# Editing a nanobody against a Coprococcus acetyltransferase

The target is a GNAT family acetyltransferase from Coprococcus.

Target sequence: MVNRVDLLAFEFYKKKPFKGSDTGARYMVTKEEVVSGVAEDGTEEKKTVLACYMWPEPFCFEATADEVKIRGEFPFSEEGLGQAVDYINKHHDEVAHED

Starting nanobody, numbered sequentially along its chain: QVQLVESGGGLVQAGGSLRLSCAASGRFSYFGNMGWYRQAPGKQRELVAAINSDGITAYGDFVKGRFTISRGNAKNTVYLQMNSLSVEDTAVYYCAADRTYYPDPRSLYYPPYHYWGQGTQVTVSS

Predicted structure:
């Protein structure tokens, strides 16, 4: 189980991702810029989000194939960090035992 | 490997109903979002309905309450109940799934989609 105190203060995520693990599952919480829409002239509209990735041990993020990872997208805020903690705990057993 | 298989399409008279089904099979037991898209000849693929793993739904504006998306108990099956069909609903309907969870399932329209079905034709005659 992961608790909010296991993650860093929200201000950290403005600069760097945070990686951790919880028995059989690994996770990364990071800032991302995503497309939120496309204007009529083709201009991409973007927003900043908090992304939470999970994947099974034993490999690091970069060595794990993208289709193996699951991803949740949350508001870029303290509330979004709370949602990321809930997401990690909700899906832990599925990720740790997916195989 | 993941396979999405659509069923339930066909020919229906205007004002009629159809129920589309899509089942995901293969390696993964979790999809954060599933949805239905459609494409008529000469038009861009457009969102019909999407549903996330918490059961939150979104619909394309043209749906106007006529369609209902739902997920099966196993969360790997998605359904689209289509009522009050009109000729403008004629299109190929595609099932889509993504392992990403979006709190707003309308976001499925813009992220890269990992998995798509082959499509099922819906034809509405006047």

All structures and outcomes here come from computation, so they are plausible forecasts that no experiment has checked.

## T100D

What happens when T100, in the binder's CDR3 loop, becomes aspartate? The variant is predicted to bind worse. Threonine rests against the target's R71, and although an acid could in principle pair with that arginine, the model finds no reliable placement for the variant. The starting sequence remains the working design.

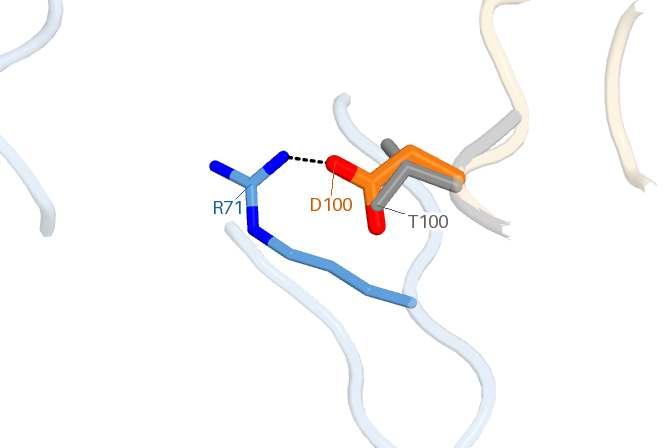
T100D beside the target's R71, with the old side chain gray, the new one orange and target residues blue. Dashes in these pictures mark polar contacts in a single prediction; some don't hold up in repeat predictions, and the text doesn't count them.

## Y30I

Can isoleucine stand in for Y30 in the binder's CDR1? The modelled interaction is about as strong as before. Like tyrosine, isoleucine lies against the target's I70 and H91, and it also reaches E94. Elsewhere, binder D104 gains a salt bridge to target K47. A nonaromatic hydrophobic side chain seems adequate here, but the added contacts bring no clear advantage, so Y30 stays.

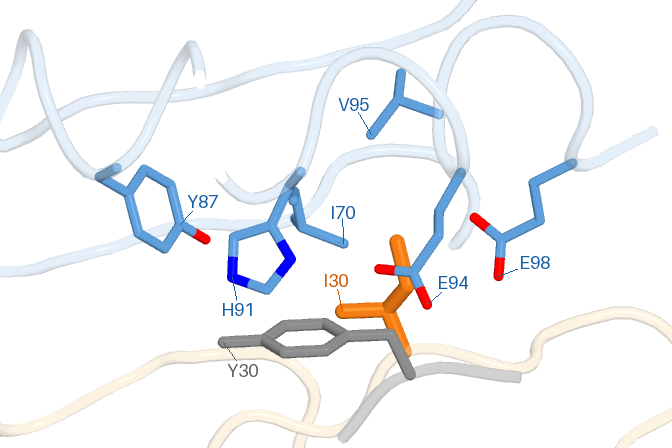
Y30I among the target's I70, H91, E94 and neighbouring residues.

## T100I

How does isoleucine fare in place of the binder's T100? It is disfavored by the calculation. Isoleucine keeps threonine's branched shape but adds bulk and lacks the hydroxyl. Either difference might matter beside target R71, though the variant's pose is too uncertain to tell.

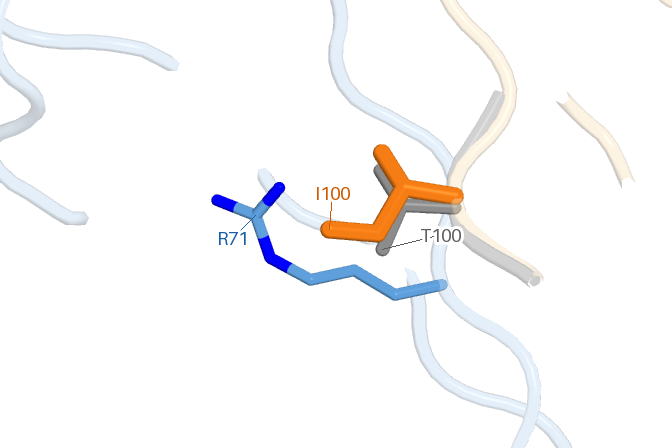
T100I next to the target's R71.

## Y101R

What if arginine replaces Y101 in the binder's CDR3? By the model, this variant is less likely to bind. Y101 makes backbone-to-backbone hydrogen bonds with R71 and E73 in a target strand, and nestles against the target's F74 and Y87. With arginine, no dependable pose emerges, perhaps because a flexible, charged chain suits those aromatic neighbours poorly.

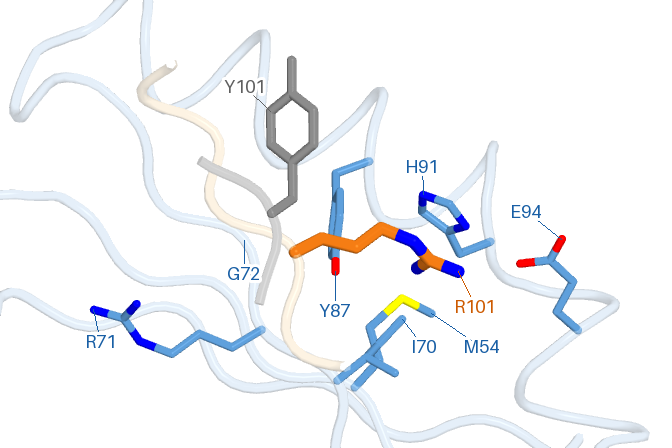
Y101R laid onto the earlier design's pose, near target residues including I70, R71, Y87 and H91.

## T100E

Does glutamate suit binder position 100? The modelled interaction gets weaker. Glutamate reaches farther than aspartate, yet threonine's contact with target R71 again gives way to an uncertain pose. A nearby positive charge is evidently not reason enough to add an acid.

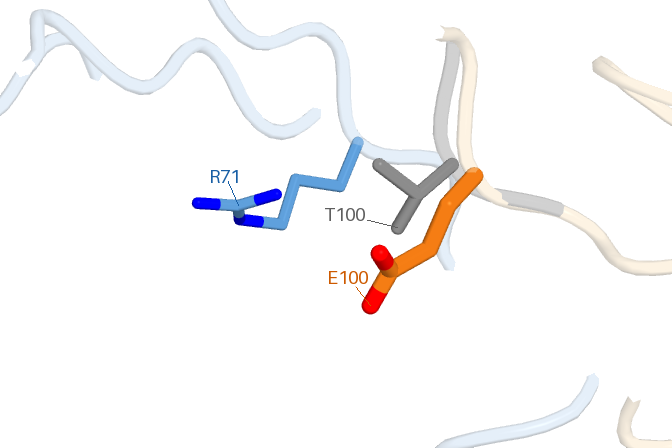
T100E alongside the target's R71.

## Y101D

What does aspartate do in place of the binder's Y101? The calculation disfavors it and cannot settle on a bound arrangement. Aspartate offers little surface to the target's F74 and Y87, and burying its charge where the ring sat would probably be costly.

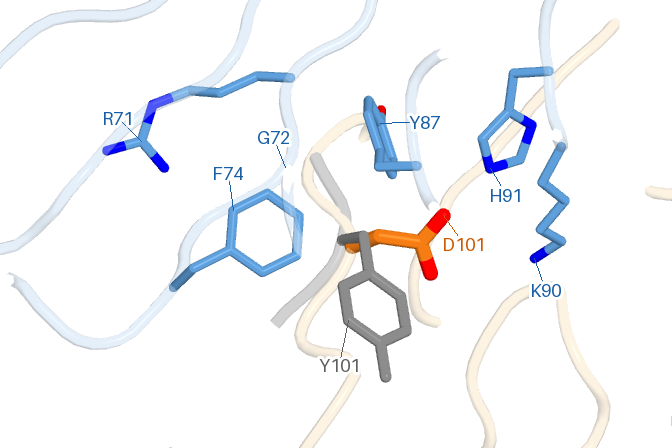
Y101D with the target's R71, F74, Y87, K90 and H91.

## Y101V

And if the binder's Y101 becomes valine? Predicted binding is worse, again without a trustworthy pose. Valine is hydrophobic and suits strands, but it is much smaller than tyrosine. Taken with arginine and aspartate, it suggests that the target's F74 and Y87 call for a broad ring.

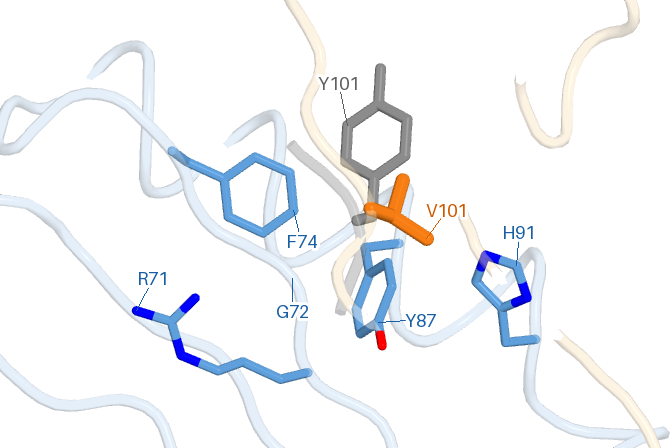
Y101V near the target's R71, F74, Y87 and H91.

## T100G

What follows when glycine replaces the binder's T100? The model rates binding as less likely and leaves the nanobody's position unresolved. Glycine has no side chain to lay against target R71, and its flexibility may loosen the backbone beside binder Y101.

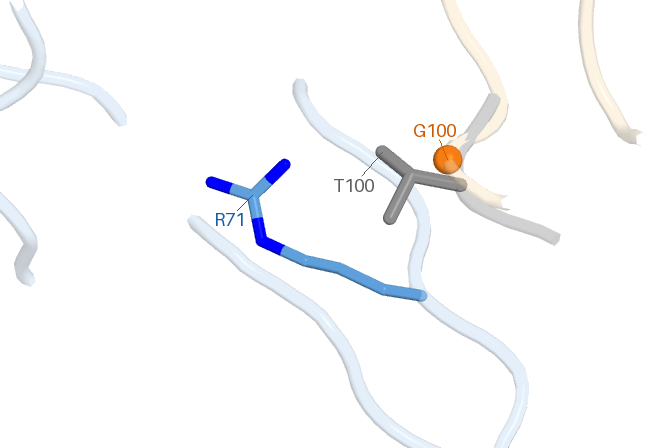
T100G by the target's R71.

## R99Y

How does the binder's CDR3 respond to tyrosine in place of R99? Predicted binding is essentially unchanged. Arginine hydrogen-bonds to the backbone of target E67 and V68 and forms a salt bridge with target E98. Tyrosine only grazes the target's E67, K69, I70 and R71, while binder Y110 gains contact with target V35. That gain might compensate, though the contacts do not clearly explain the tie. R99 stays.

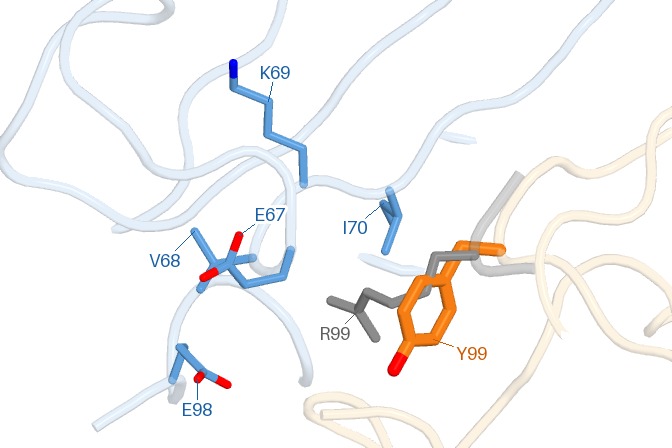
R99Y amid the target's E67, V68, K69, I70 and E98.

## P111A

What comes of changing P111 in the binder's CDR3 to alanine? The variant is predicted to bind better. Neither residue makes lasting contact with the target, but other parts of the loop engage more. Binder R99 gains a backbone-to-backbone hydrogen bond with target R71, and binder R106 gains a hydrogen bond to the backbone of target S36 and a salt bridge with target E45. Removing proline's constraint may let the loop fit more closely. P111A enters the working design.

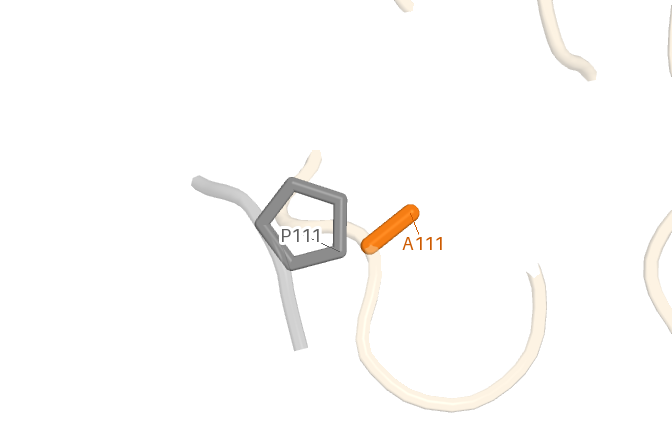
P111A, with no target residue near enough to draw.

## R99A

With A111 in place, what does alanine do at the binder's R99? The modelled interaction weakens. Alanine merely brushes the target's K69, I70 and R71, giving up arginine's hydrogen bonds and its salt bridge to target E98. Binder F28 also loses contact with target E67. A methyl group seems too short to span this site.

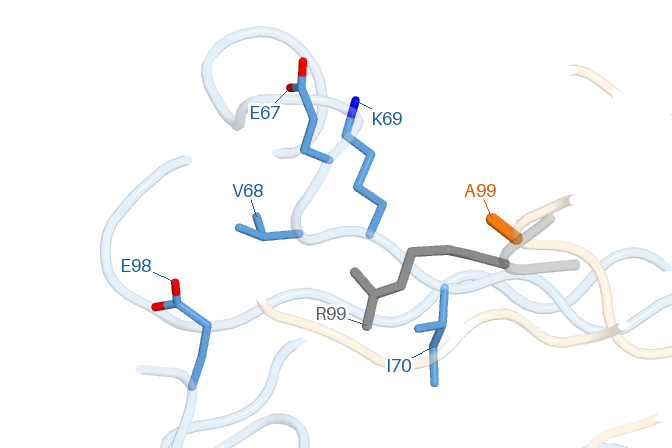
R99A with the target's E67, V68, K69, I70 and E98.

## R106S

Does it matter if R106 in the binder's CDR3 becomes serine? Yes, the calculation disfavors the edit. Arginine lies along target S36, bonds to its backbone and pairs with target E45, whereas serine only skims target K47. The lost reach and charge are the likely cause.

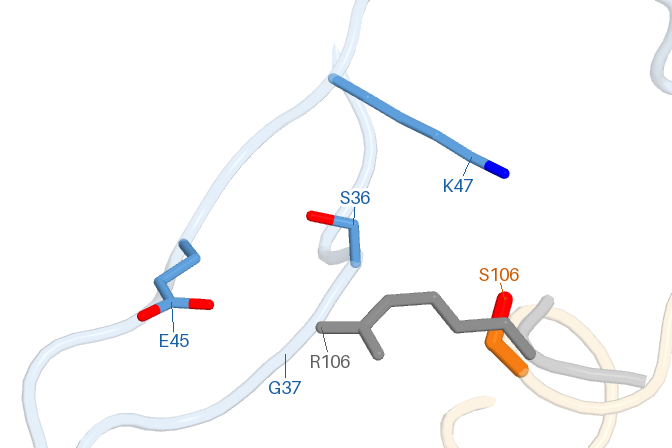
R106S near the target's S36, G37, E45 and K47.

## H114R

What about arginine for H114, late in the binder's CDR3? By the model, the variant is more likely to bind. Histidine has no persistent partner on the target, while arginine reaches target E67. A long, positive side chain plausibly suits that acidic spot, although no salt bridge appears. The working design now carries P111A and H114R.

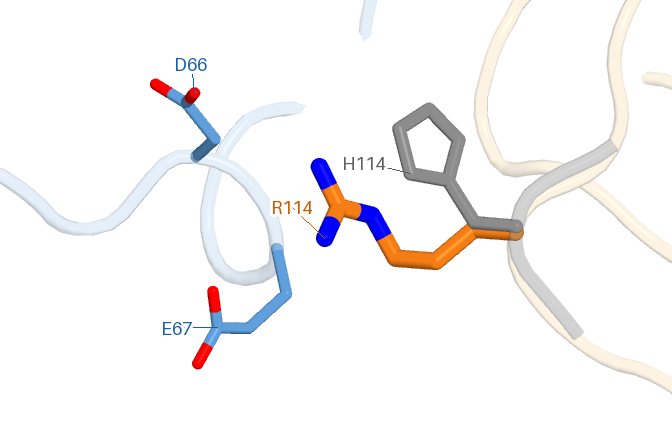
H114R beside the target's D66 and E67.

## R114E

What happens when the binder's R114 becomes glutamate? The modelled interaction gets much weaker. This position loses touch with target E67, as charge repulsion would suggest. Binder R99 also trades its hold on the target's E67, V68 and I70 for contact with D66, while binder T100 gains a hydrogen bond to target R71. The new contacts apparently cannot make up for the disruption, and R114 stays.

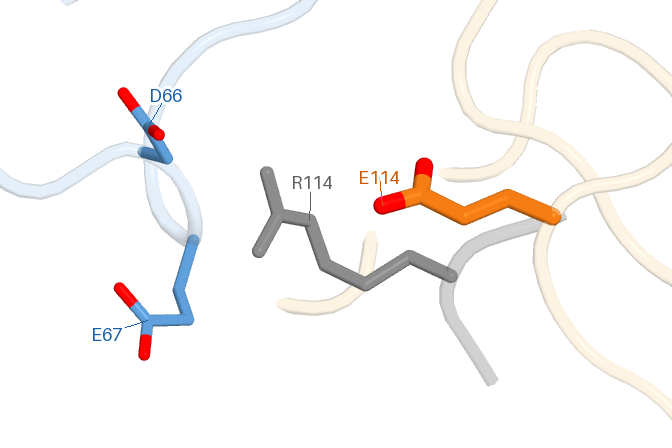
R114E beside the target's D66 and E67.

## Y115E

How does glutamate fare one step along, at the binder's Y115? It is predicted to bind worse. Tyrosine's faint contact with target E67 disappears, as do binder D104's salt bridge to target K47 and binder R106's packing against target S36. An acid near E67 may be repelled, with effects that spread through the loop.

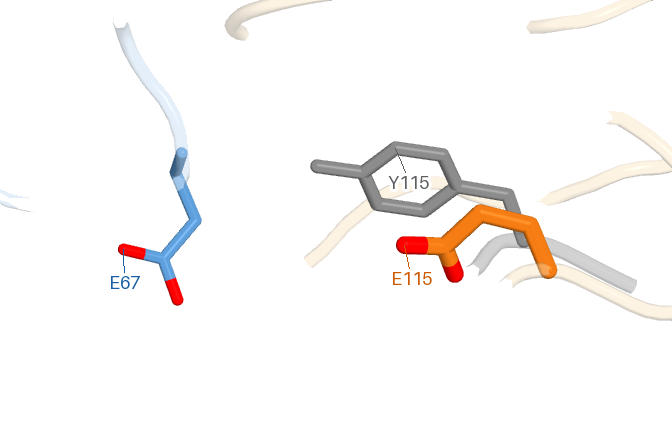
Y115E next to the target's E67.

## T100A

What if the binder's T100 is trimmed to alanine? The calculation strongly disfavors this variant. Alanine still touches target R71, and binder S107 gains a hydrogen bond to target E73, but binder R99 loses its backbone pairing with R71. Since aspartate, isoleucine, glutamate and glycine also fall short, threonine's combination of small size, branching and a hydroxyl may help align this stretch with the target strand.

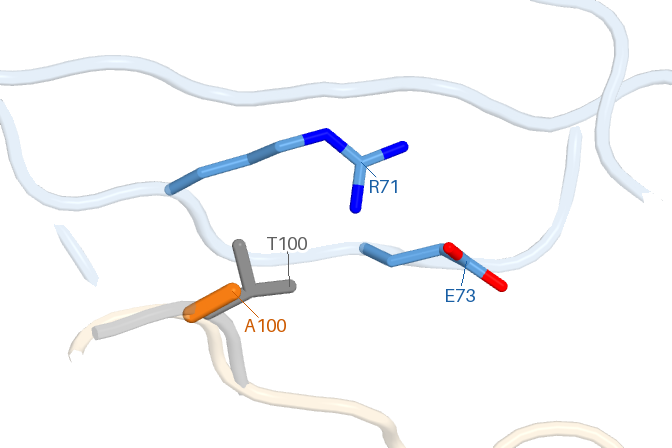
T100A with the target's R71 and E73.

## N33A

What does alanine do in place of N33 in the binder's CDR1? The variant is predicted to bind far better. Neither residue contacts the target consistently, and packing is actually lost between binder R106 and target S36, and between binder R114 and target E67. The contacts do not explain this result, though a smaller side chain might ease the binder's own loops into place. N33A joins the working design.

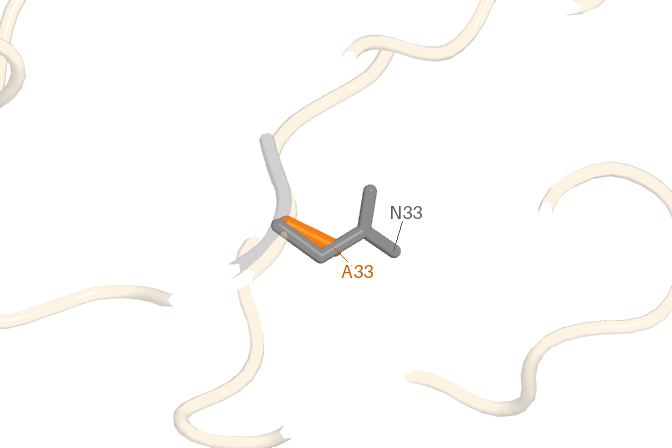
N33A, with no target residue within drawing range.

## R99W

Can tryptophan take over from the binder's R99? By the model, binding becomes much less likely. Tryptophan keeps contact with target I70 but loses the hydrogen bonds to the target's E67, V68 and R71 and the salt bridge to E98. Binder Y101 also loses contact with target Y87. Tyrosine was tolerated in the starting design, so the trouble may be the larger ring, or a loop that now relies more on arginine.

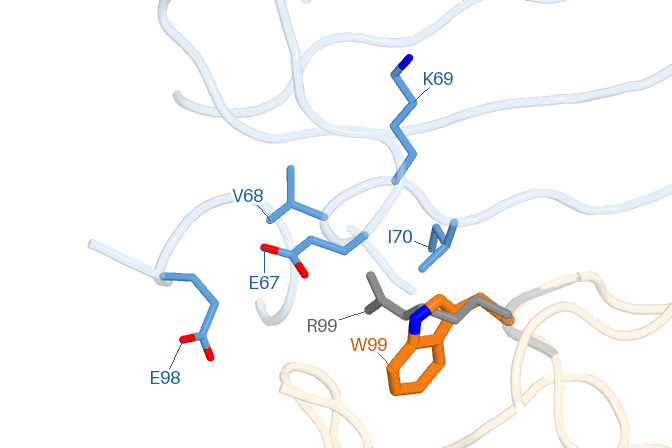
R99W among the target's E67, V68, K69, I70 and E98.

## Y110R

What is the effect of arginine at Y110 in the binder's CDR3? Predicted binding is far worse. Tyrosine covers the target strand from V35 to V38, whereas arginine meets only S36 and G37, missing the valines. Binder R99 also loses its backbone bond to target R71, and binder Y101 its contact with target Y87. The flat ring probably supplies nonpolar contact that steadies the whole loop.

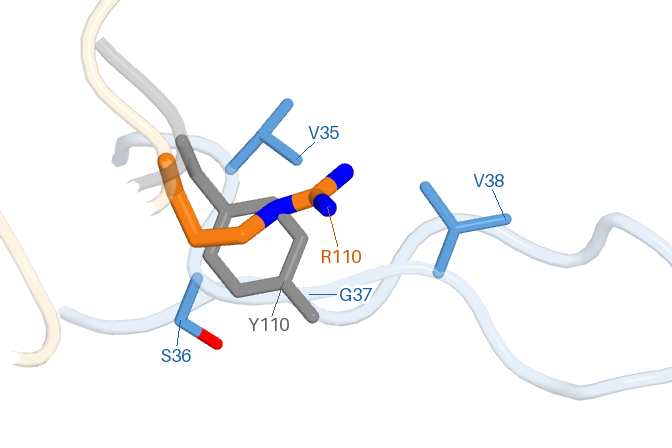
Y110R along the target's V35, S36, G37 and V38.

## The design with N33A, P111A and H114R

The best design overall carries these three edits. It is predicted to bind far better than the start, and its interface is modelled with confidence.

Final sequence: QVQLVESGGGLVQAGGSLRLSCAASGRFSYFGAMGWYRQAPGKQRELVAAINSDGITAYGDFVKGRFTISRGNAKNTVYLQMNSLSVEDTAVYYCAADRTYYPDPRSLYYAPYRYWGQGTQVTVSS

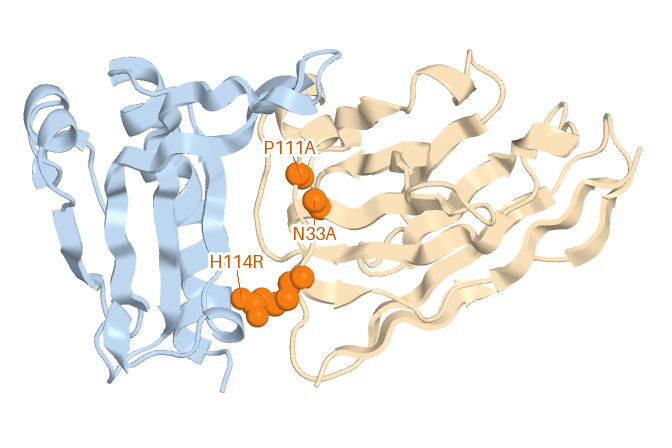
The final complex, with the target pale blue, the binder pale orange and the side chains changed by N33A, P111A and H114R as orange spheres.

## What this target wants from a binder

The predictions favor a CDR3 whose backbone pairs with the target strand at R71 and E73. In that stretch, they prefer arginine at binder position 99 to reach the target's E67, V68 and E98, threonine at 100, and tyrosine at 101 against the target's F74 and Y87. Farther along, they favor binder R106 near target S36 and the ring of binder Y110 over target V35 to V38. Binder position 30 accepts tyrosine or isoleucine against target I70 and H91. Binder F28 touches target E67 and V68, and binder D54 pairs with target K90, though neither was varied.

Outside those contacts, the calculation favors alanine at binder positions 33 and 111 and arginine at 114, none of which steadily touches the target in the final model. It disfavors acids at 100, 101, 114 and 115, every other tested replacement of T100 or Y101, short side chains at 99 and 106, tryptophan at 99, and arginine at 110.